# Binder variants against a STAS/SEC14 domain-containing protein

Target sequence: MKITSNKKTIVVREYQLEVGTVQVFDDYMVASFDEGATITLERTYQIIGISEIHFRDKDFGYISLRKNSYAIDPTVYNYLRGLDNLKAFAIVSKKEIDMHNFNIEKMFYKKPMEFFIEFDNALDWVQKRIKPKKGRNSA

Starting binder: GEKEVISMFARLGVKIVGLPVEEKYRLVSEFISKYRKDIRAMTEKGKQRIAYILAHLFKGKDPMKMLKDFLNQ

Co-folded model of the target and the binder:
């Protein structure tokens, strides 16, 4: 197996939280939360802690993979906005309601944030924002 | 500096996150005891970074209270 060509999709660590799963990759993480979950400040503290553990000394991206319906306390964006090394925040969903929610969430987050229907497009966007020169390294 | 202590704690966190809670508690208590003065001297933002790692390791609802509890052992 070619080690480097798909290394951006190799899970470094996976965390089972009370309301879902966070998968950590080399320079980004993907959160997938359970149906009916509420993303509160308490749960956000856990996610920030994961970023301190794995990404404290490098830029990283965050991908919210929204296959399920869940609620987000909008005050969490005050804490996420304060993470200087969080350079790309992507939402991935095929649901119209999530696109409407994204427009509101973007106004609270106030940093680079984009909505995607397909995960691969979100990952490409995130990778380009984090590592402008690193993306060419894989070629 | 405080970045170095935070980095050491983060590396500890990677190593211990999968351990039983009692063992995590012992190892974290040992670390915080060893670096107590350094942690107390941190900026408030630095203390919060330590506290966020604690919240992850122990699923803490009040990260700063948890840090204070470890510091006062």
């Amino acid at each position: 197996m070619k080690i480097t060509s798909n290394k951006k999709t190799i899970v470094v660590r996976e965390y089972q939280l009370e309301v879902g799963t966070v998968q950590v990759f080399d320079d980004y993480m993907v959160a997938s939360f359970d149906e009916g979950a509420t993303i509160t400040l308490e749960r956000t503290y856990q996610i920030i802690g994961i970023s301190e553990i794995h990404f404290r000394d490098k830029d990283f991206g965050y991908i919210s993979l929204r296959k399920n319906s869940y609620a987000i306390d909008p005050t969490v964006y005050n804490y996420l906005r304060g993470l200087d090394n969080l350079k790309a925040f992507a939402i991935v969903s095929k649901k119209e309601i999530d696109m409407h929610n994204f427009n509101i969430e973007k106004m609270f987050y106030k940093k680079p944030m984009e909505f995607f229907i397909e995960f691969d497009n979100a990952l490409d966007w995130v990778q380009k924002r984090i590592k402008p020169k690193k993306g060419r390294n894989s070629a | 500096g405080e970045k170095e202590v935070i980095s050491m704690f983060a590396r500890l966190g990677v190593k211990i996150v999968g351990l039983p809670v009692e063992e995590k508690y012992r190892l974290v208590s040992e670390f915080i005891s060893k670096y107590r003065k350094d942690i107390r001297a941190m900026t408030e933002k630095g203390k919060q970074r330590i506290a966020y790692i604690l919240a992850h390791l122990f699923k803490g609802k009040d990260p700063m209270k948890m840090l204070k509890d470890f510091l006062n052992q």

All structures and binding changes here are computed predictions, not laboratory measurements.

## Y to Q at position 52

Problem: How does glutamine fare at this site in the binder's third helix?

Solution: Predicted binding is far weaker than for the starting design, which remains the reference. Binder Y52 rests against target Y45 and I48, whereas the variant cannot be placed reliably. A flexible amide probably cannot replace the ring's broad packing surface.

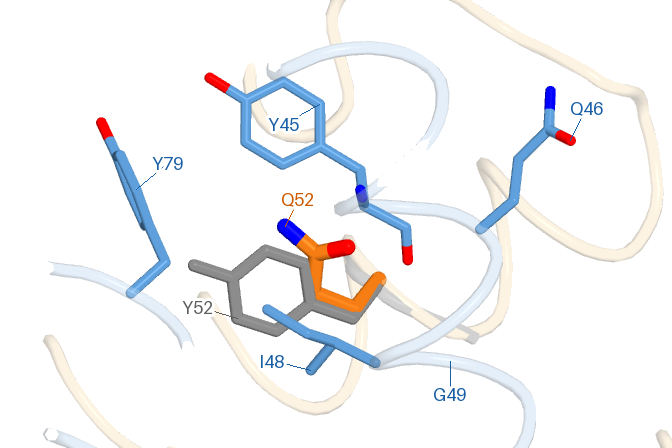
Y (gray) to Q (orange) at position 52, overlaid on the reference pose, with target Y45 and I48 in blue. Dashes in these pictures mark polar contacts in a single prediction; the text counts only contacts that most of the models share.

## A to H at position 10, R to H at position 49

Problem: What do histidines in the first and third helices do?

Solution: The modelled interface deteriorates sharply, leaving no dependable pose. In the reference, binder A10 nestles against target I53 and R56, and binder R49 forms a salt bridge with target E52. Crowding, loss of charge or both could be responsible.

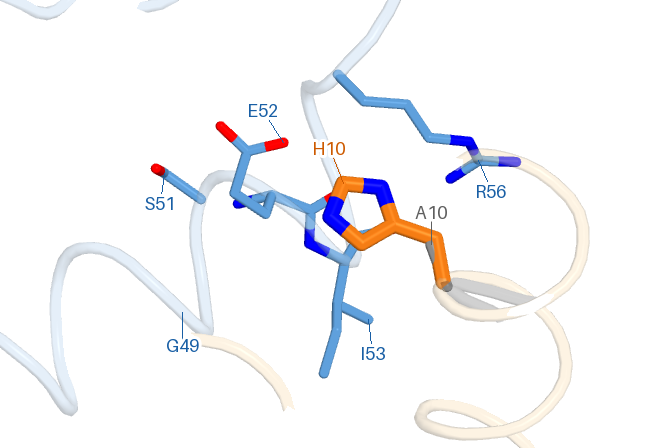
A to H at position 10, overlaid on the reference pose beside target I53 and R56.

## H to F at position 56

Problem: Does a nonpolar ring suit this third-helix site?

Solution: Predicted affinity rises greatly, and this design becomes the reference. Both rings touch target Y15, G49, I50 and I53. With the partners unchanged, the likely explanation is that phenylalanine matches this hydrophobic patch better than polar histidine.

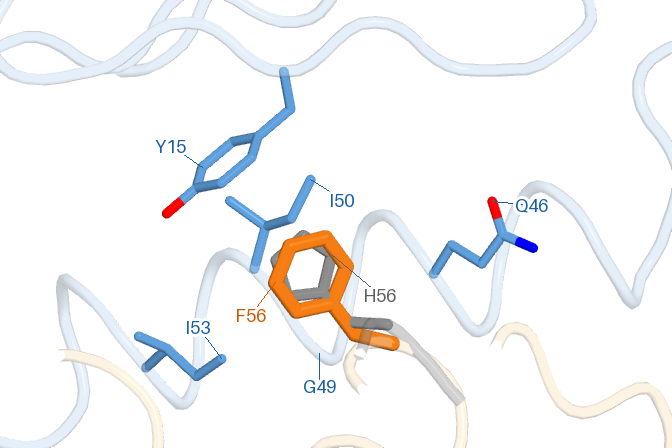
H to F at position 56, among target Y15, G49, I50 and I53.

## Y to I at position 52

Problem: Can an aliphatic side chain replace tyrosine?

Solution: The swap is predicted to weaken binding. Binder I52 still meets target Y45 and I48, but its compact, branched shape may cover them less fully.

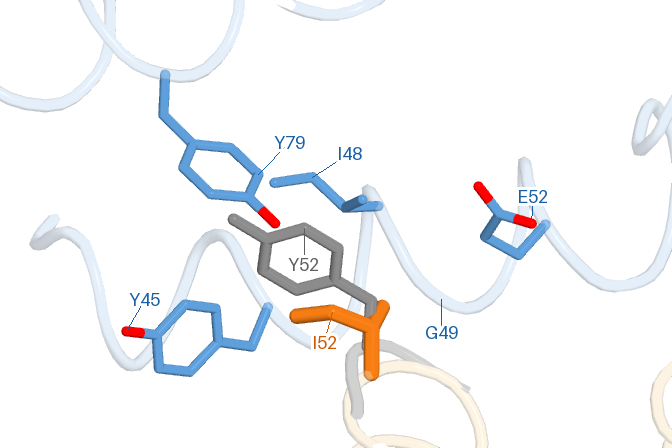
Y to I at position 52, beside target Y45 and I48.

## L to F at position 57

Problem: What does another ring in the third helix do?

Solution: It is predicted to be deleterious. Neither residue contacts the target consistently, but binder V14 loses its packing against target I53. The larger ring may act indirectly, shifting the binder's helices.

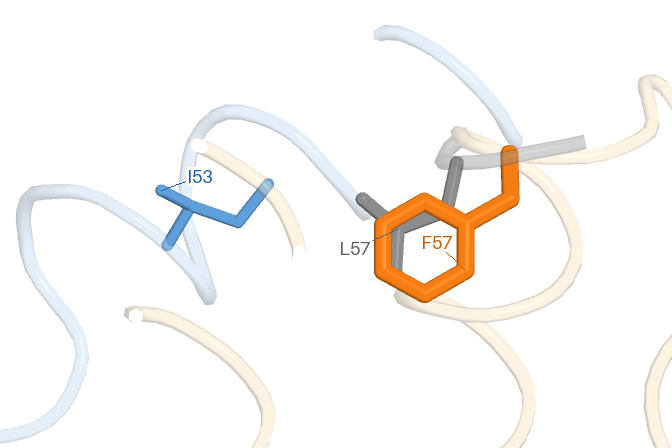
L to F at position 57, with target I53.

## A to V at position 10, K to E at position 61

Problem: What follows from enlarging a first-helix residue and reversing a loop charge?

Solution: Predicted affinity falls steeply, and the binder's placement becomes uncertain. In the reference, binder A10 touches target R56, and binder K61 touches target E42. Valine may crowd its site, and glutamate may repel E42, but these effects cannot be separated.

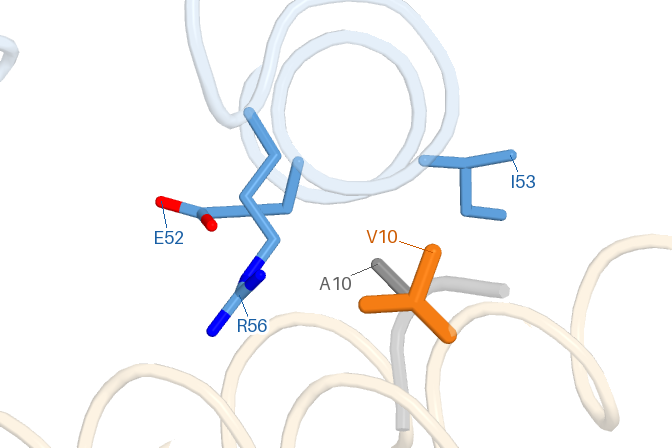
A to V at position 10, near target I53 and R56.

## F to L at position 56

Problem: Does this site need an aromatic ring?

Solution: The swap is predicted to be neutral, and the reference keeps F56. Leucine reaches the same target residues, Y15, G49, I50 and I53, suggesting that suitably shaped hydrophobic bulk is enough.

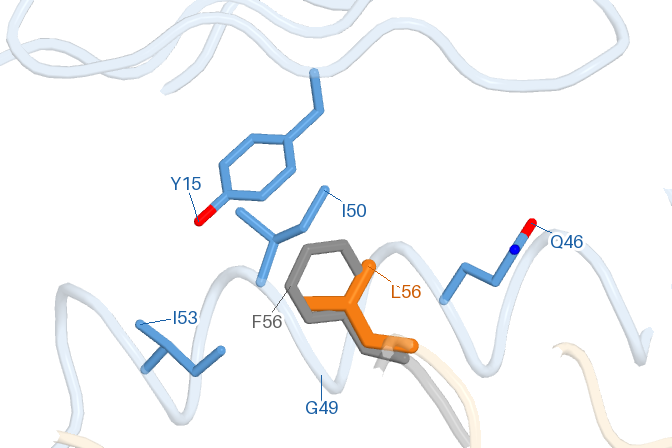
F to L at position 56, among target Y15, G49, I50 and I53.

## F to L at position 56, K to H at position 59

Problem: What if a loop histidine accompanies that leucine?

Solution: Predicted binding is about the same, so neither swap is kept. Binder L56 preserves the hydrophobic contacts, while H59, like the lysine, only grazes target E42 and Q46. Binder A10 gains contact with target I53, without evident benefit.

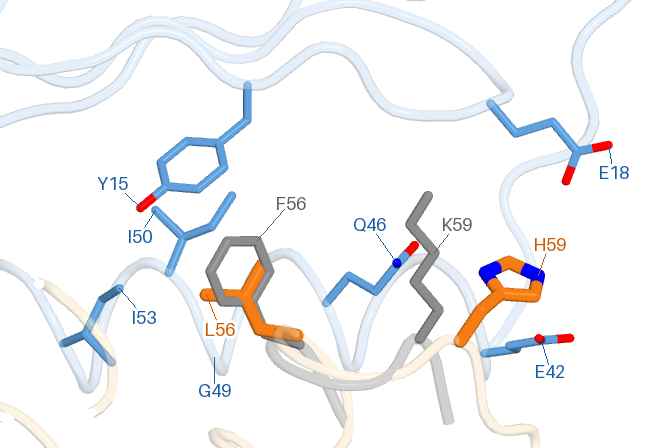
F to L at position 56 and K to H at position 59, with target Y15, E42, Q46 and I53.

## F to V at position 56

Problem: How does a smaller hydrophobic residue fare here?

Solution: The modelled interface deteriorates. Valine retains phenylalanine's partners and adds target Q46, yet its short side chain, branched next to the backbone, probably fills the site less well. Touching more residues need not mean fitting better.

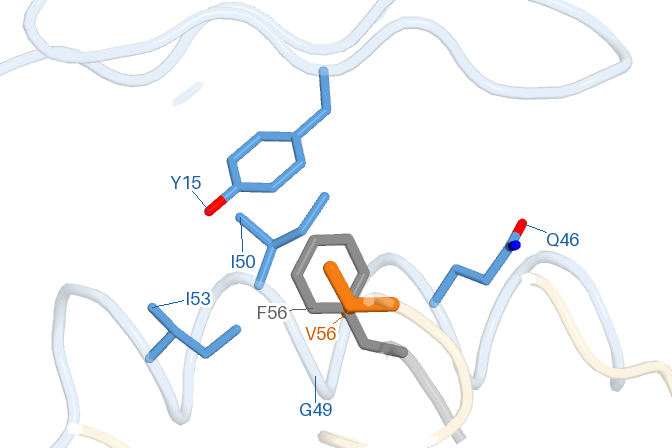
F to V at position 56, among target Y15, Q46, I50 and I53.

## G to M at position 60, K to Y at position 61

Problem: What do bulkier residues do in the loop after the third helix?

Solution: Together they are predicted to weaken binding greatly. Binder G60 brushes target E42 and Y45, whereas M60 has no lasting contact. Binder Y61 still lies against target E42 but lacks lysine's complementary charge. Lost attraction or reduced loop flexibility could explain the result.

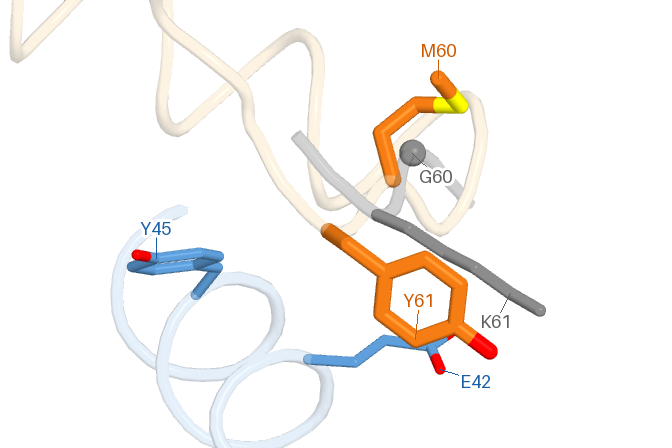
G to M at position 60 and K to Y at position 61, with target E42 and Y45.

## Y to F at position 52, F to L at position 56

Problem: What happens when removal of tyrosine's hydroxyl accompanies the leucine swap?

Solution: Predicted binding is far weaker, with no trustworthy pose. In the reference, binder Y52 covers target Y45 and I48, and binder F56 fills the neighboring hydrophobic patch. Leucine alone is neutral, which implicates the missing hydroxyl, at least in this combination. The packing contacts do not reveal why it would matter.

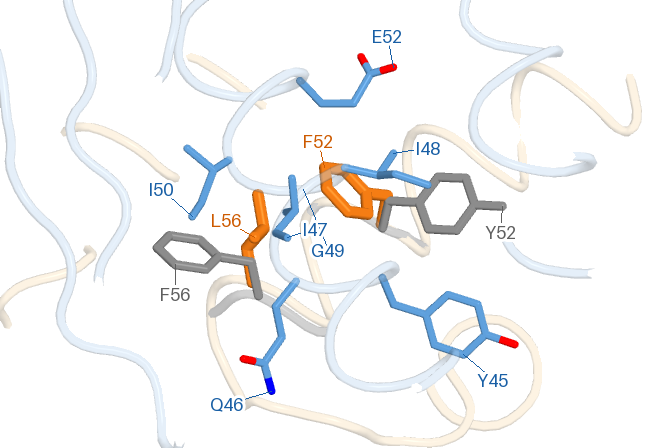
Y to F at position 52 and F to L at position 56, overlaid on the reference pose near target Y45, I48 and I50.

## V to Q at position 17, K to Y at position 59

Problem: How do a first-helix amide and a loop ring fare together?

Solution: Predicted affinity holds steady, and the reference stands. Binder Q17 touches target Y15 as valine does. Binder Y59 turns glancing contacts with target E42 and Q46 into closer packing, with no net gain for the pair.

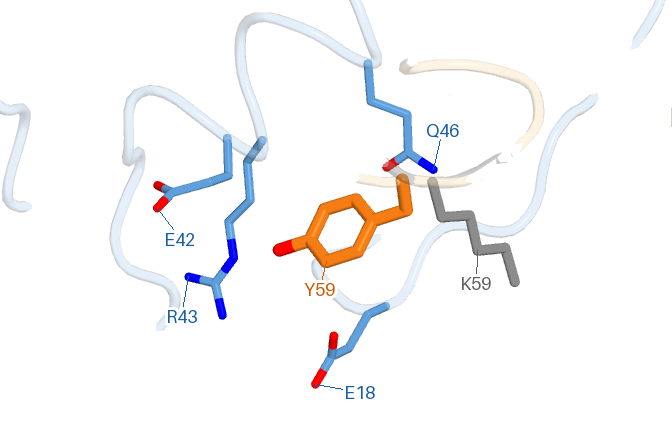
K to Y at position 59, near target E42 and Q46.

## F to I at position 56

Problem: Does isoleucine behave like its isomer, leucine?

Solution: The swap is predicted to be strongly deleterious. Binder I56 keeps target Y15, G49 and I50 as partners but trades I53 for Q46. Like valine, isoleucine branches at the beta carbon, a shape that appears to suit this helical site poorly.

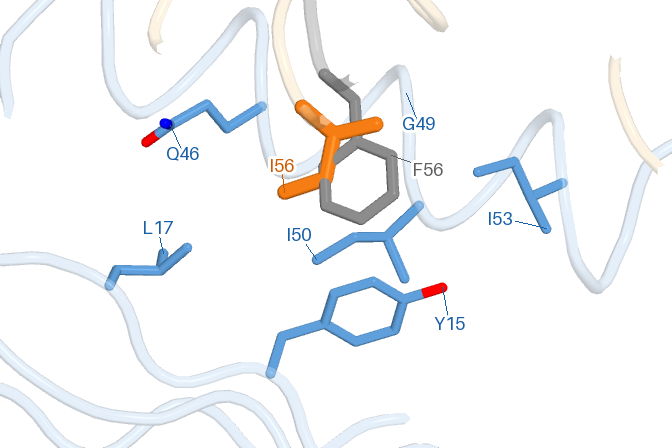
F to I at position 56, with target Y15, Q46, I50 and I53.

## V to N at position 17, R to Y at position 49

Problem: What do these uncharged polar residues do in the first and third helices?

Solution: The modelled interface deteriorates severely, and no clear binding arrangement emerges. In the reference, binder V17 touches target Y15, and binder R49 pairs with target E52. Losing that salt bridge is a plausible cause, though asparagine may contribute.

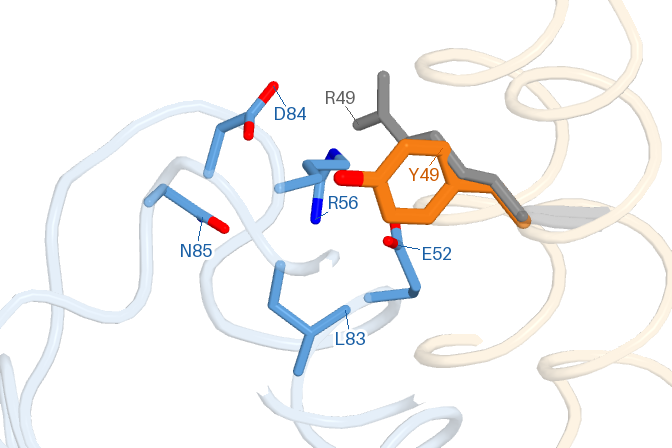
R to Y at position 49, overlaid on the reference pose near target E52 and R56.

## R to D at position 11

Problem: What does reversing this first-helix charge do?

Solution: It is predicted to strengthen binding, making this design the reference. Binder R11 places a positive charge near target R56, and D11 replaces that likely repulsion with a salt bridge. Elsewhere, binder K3 gains packing and binder R49 a salt bridge, both with target D57, while binder A10 reaches target I53.

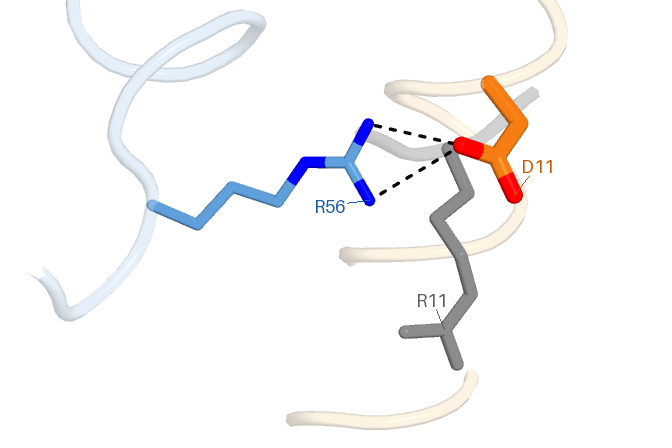
R to D at position 11, beside target R56.

## V to E at position 14, G to A at position 60

Problem: How does a first-helix acid fare alongside a loop alanine?

Solution: The pair is predicted to be beneficial, and both swaps enter the reference. Binder E14 keeps valine's contact with target I53, adds target H54 and forms a salt bridge with target R13. Binder A60, like glycine, only skims target E42 and Y45. Binder K59 gains packing against target Q46, while binder V17 leaves target Y15. The new charge pair may explain the gain, but neither swap is tested alone.

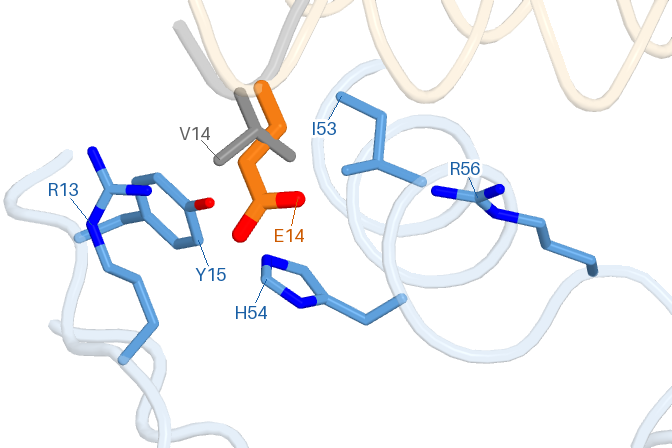
V to E at position 14, with target R13, I53 and H54.

## E to Y at position 14, A to S at position 55

Problem: What do hydroxyl-bearing residues do at these first- and third-helix sites?

Solution: Predicted affinity falls. Binder Y14 lies against target R13, I53 and H54, with a backbone hydrogen bond to R13 but no salt bridge. Binder S55 retains alanine's contact with target Y45. Binder V17 regains target Y15, but binder K3, S7 and A10 lose interactions with target D57, R56 and I53, respectively. Lost charge pairing may matter, as may serine's polarity.

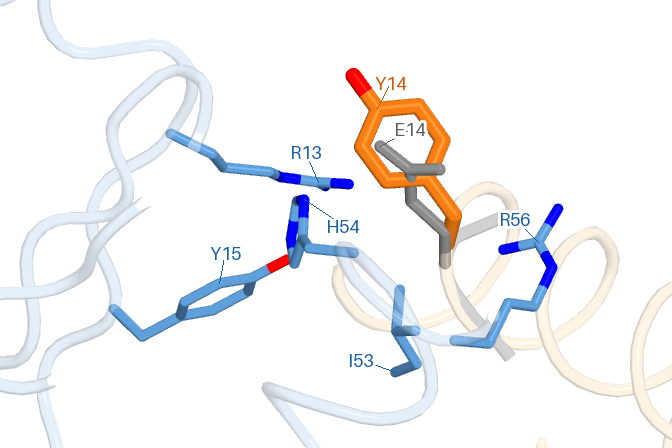
E to Y at position 14, with target R13, I53 and H54.

## D to N at position 11

Problem: Does this site need a negative charge?

Solution: Predicted binding is essentially unchanged, and the reference keeps D11. Asparagine replaces the salt bridge to target R56 with a hydrogen bond. This suggests that the earlier gain owes more to removing arginine than to adding negative charge.

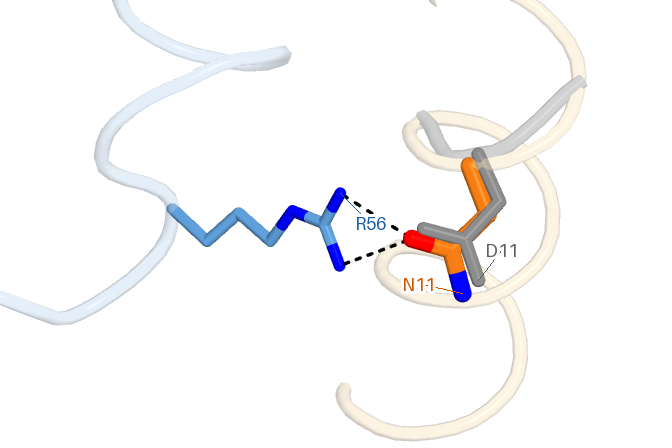
D to N at position 11, beside target R56.

## K to L at position 3

Problem: What does leucine do near the start of the first helix?

Solution: The swap is predicted to be neutral and is not kept. Binder L3 loses lysine's contact with target D57, and binder R49 loses its salt bridge there. Binder S7 trades a backbone hydrogen bond to target R56 for packing. These interactions appear dispensable.

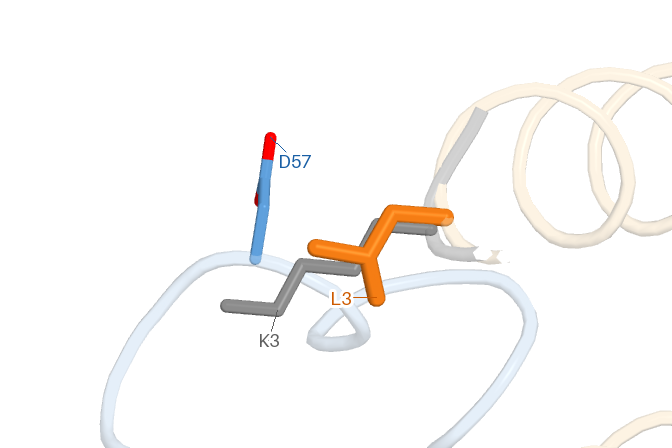
K to L at position 3, with target D57.

## The overall best design

The best design carries H to F at position 56, R to D at position 11, V to E at position 14 and G to A at position 60. Its predicted binding is far stronger than the starting design's, and its interface is modelled with confidence.

Final binder: GEKEVISMFADLGEKIVGLPVEEKYRLVSEFISKYRKDIRAMTEKGKQRIAYILAFLFKAKDPMKMLKDFLNQ

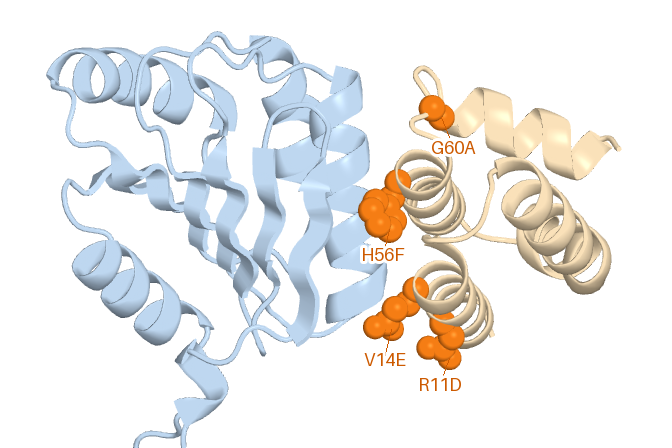
The final complex, with the target pale blue, the binder pale orange and side chains that differ from the start as orange spheres.

## What this target wants from a binder

The predictions favor a hydrophobic center on the binder's third helix. Position 56 prefers phenylalanine or leucine against target Y15, G49, I50 and I53, over histidine, valine or isoleucine. Position 52 favors tyrosine against target Y45 and I48.

Around this center, the predictions favor complementary polar residues: aspartate or asparagine, rather than arginine, at position 11 facing target R56. On the less certain evidence of paired swaps, they also favor binder E14 near target R13, binder R49 near target E52 and binder K61 near target E42.

Binder positions 3 and 59 appear more tolerant. The predictions argue against phenylalanine at position 57 and, again from paired swaps, for keeping positions 10 and 60 small.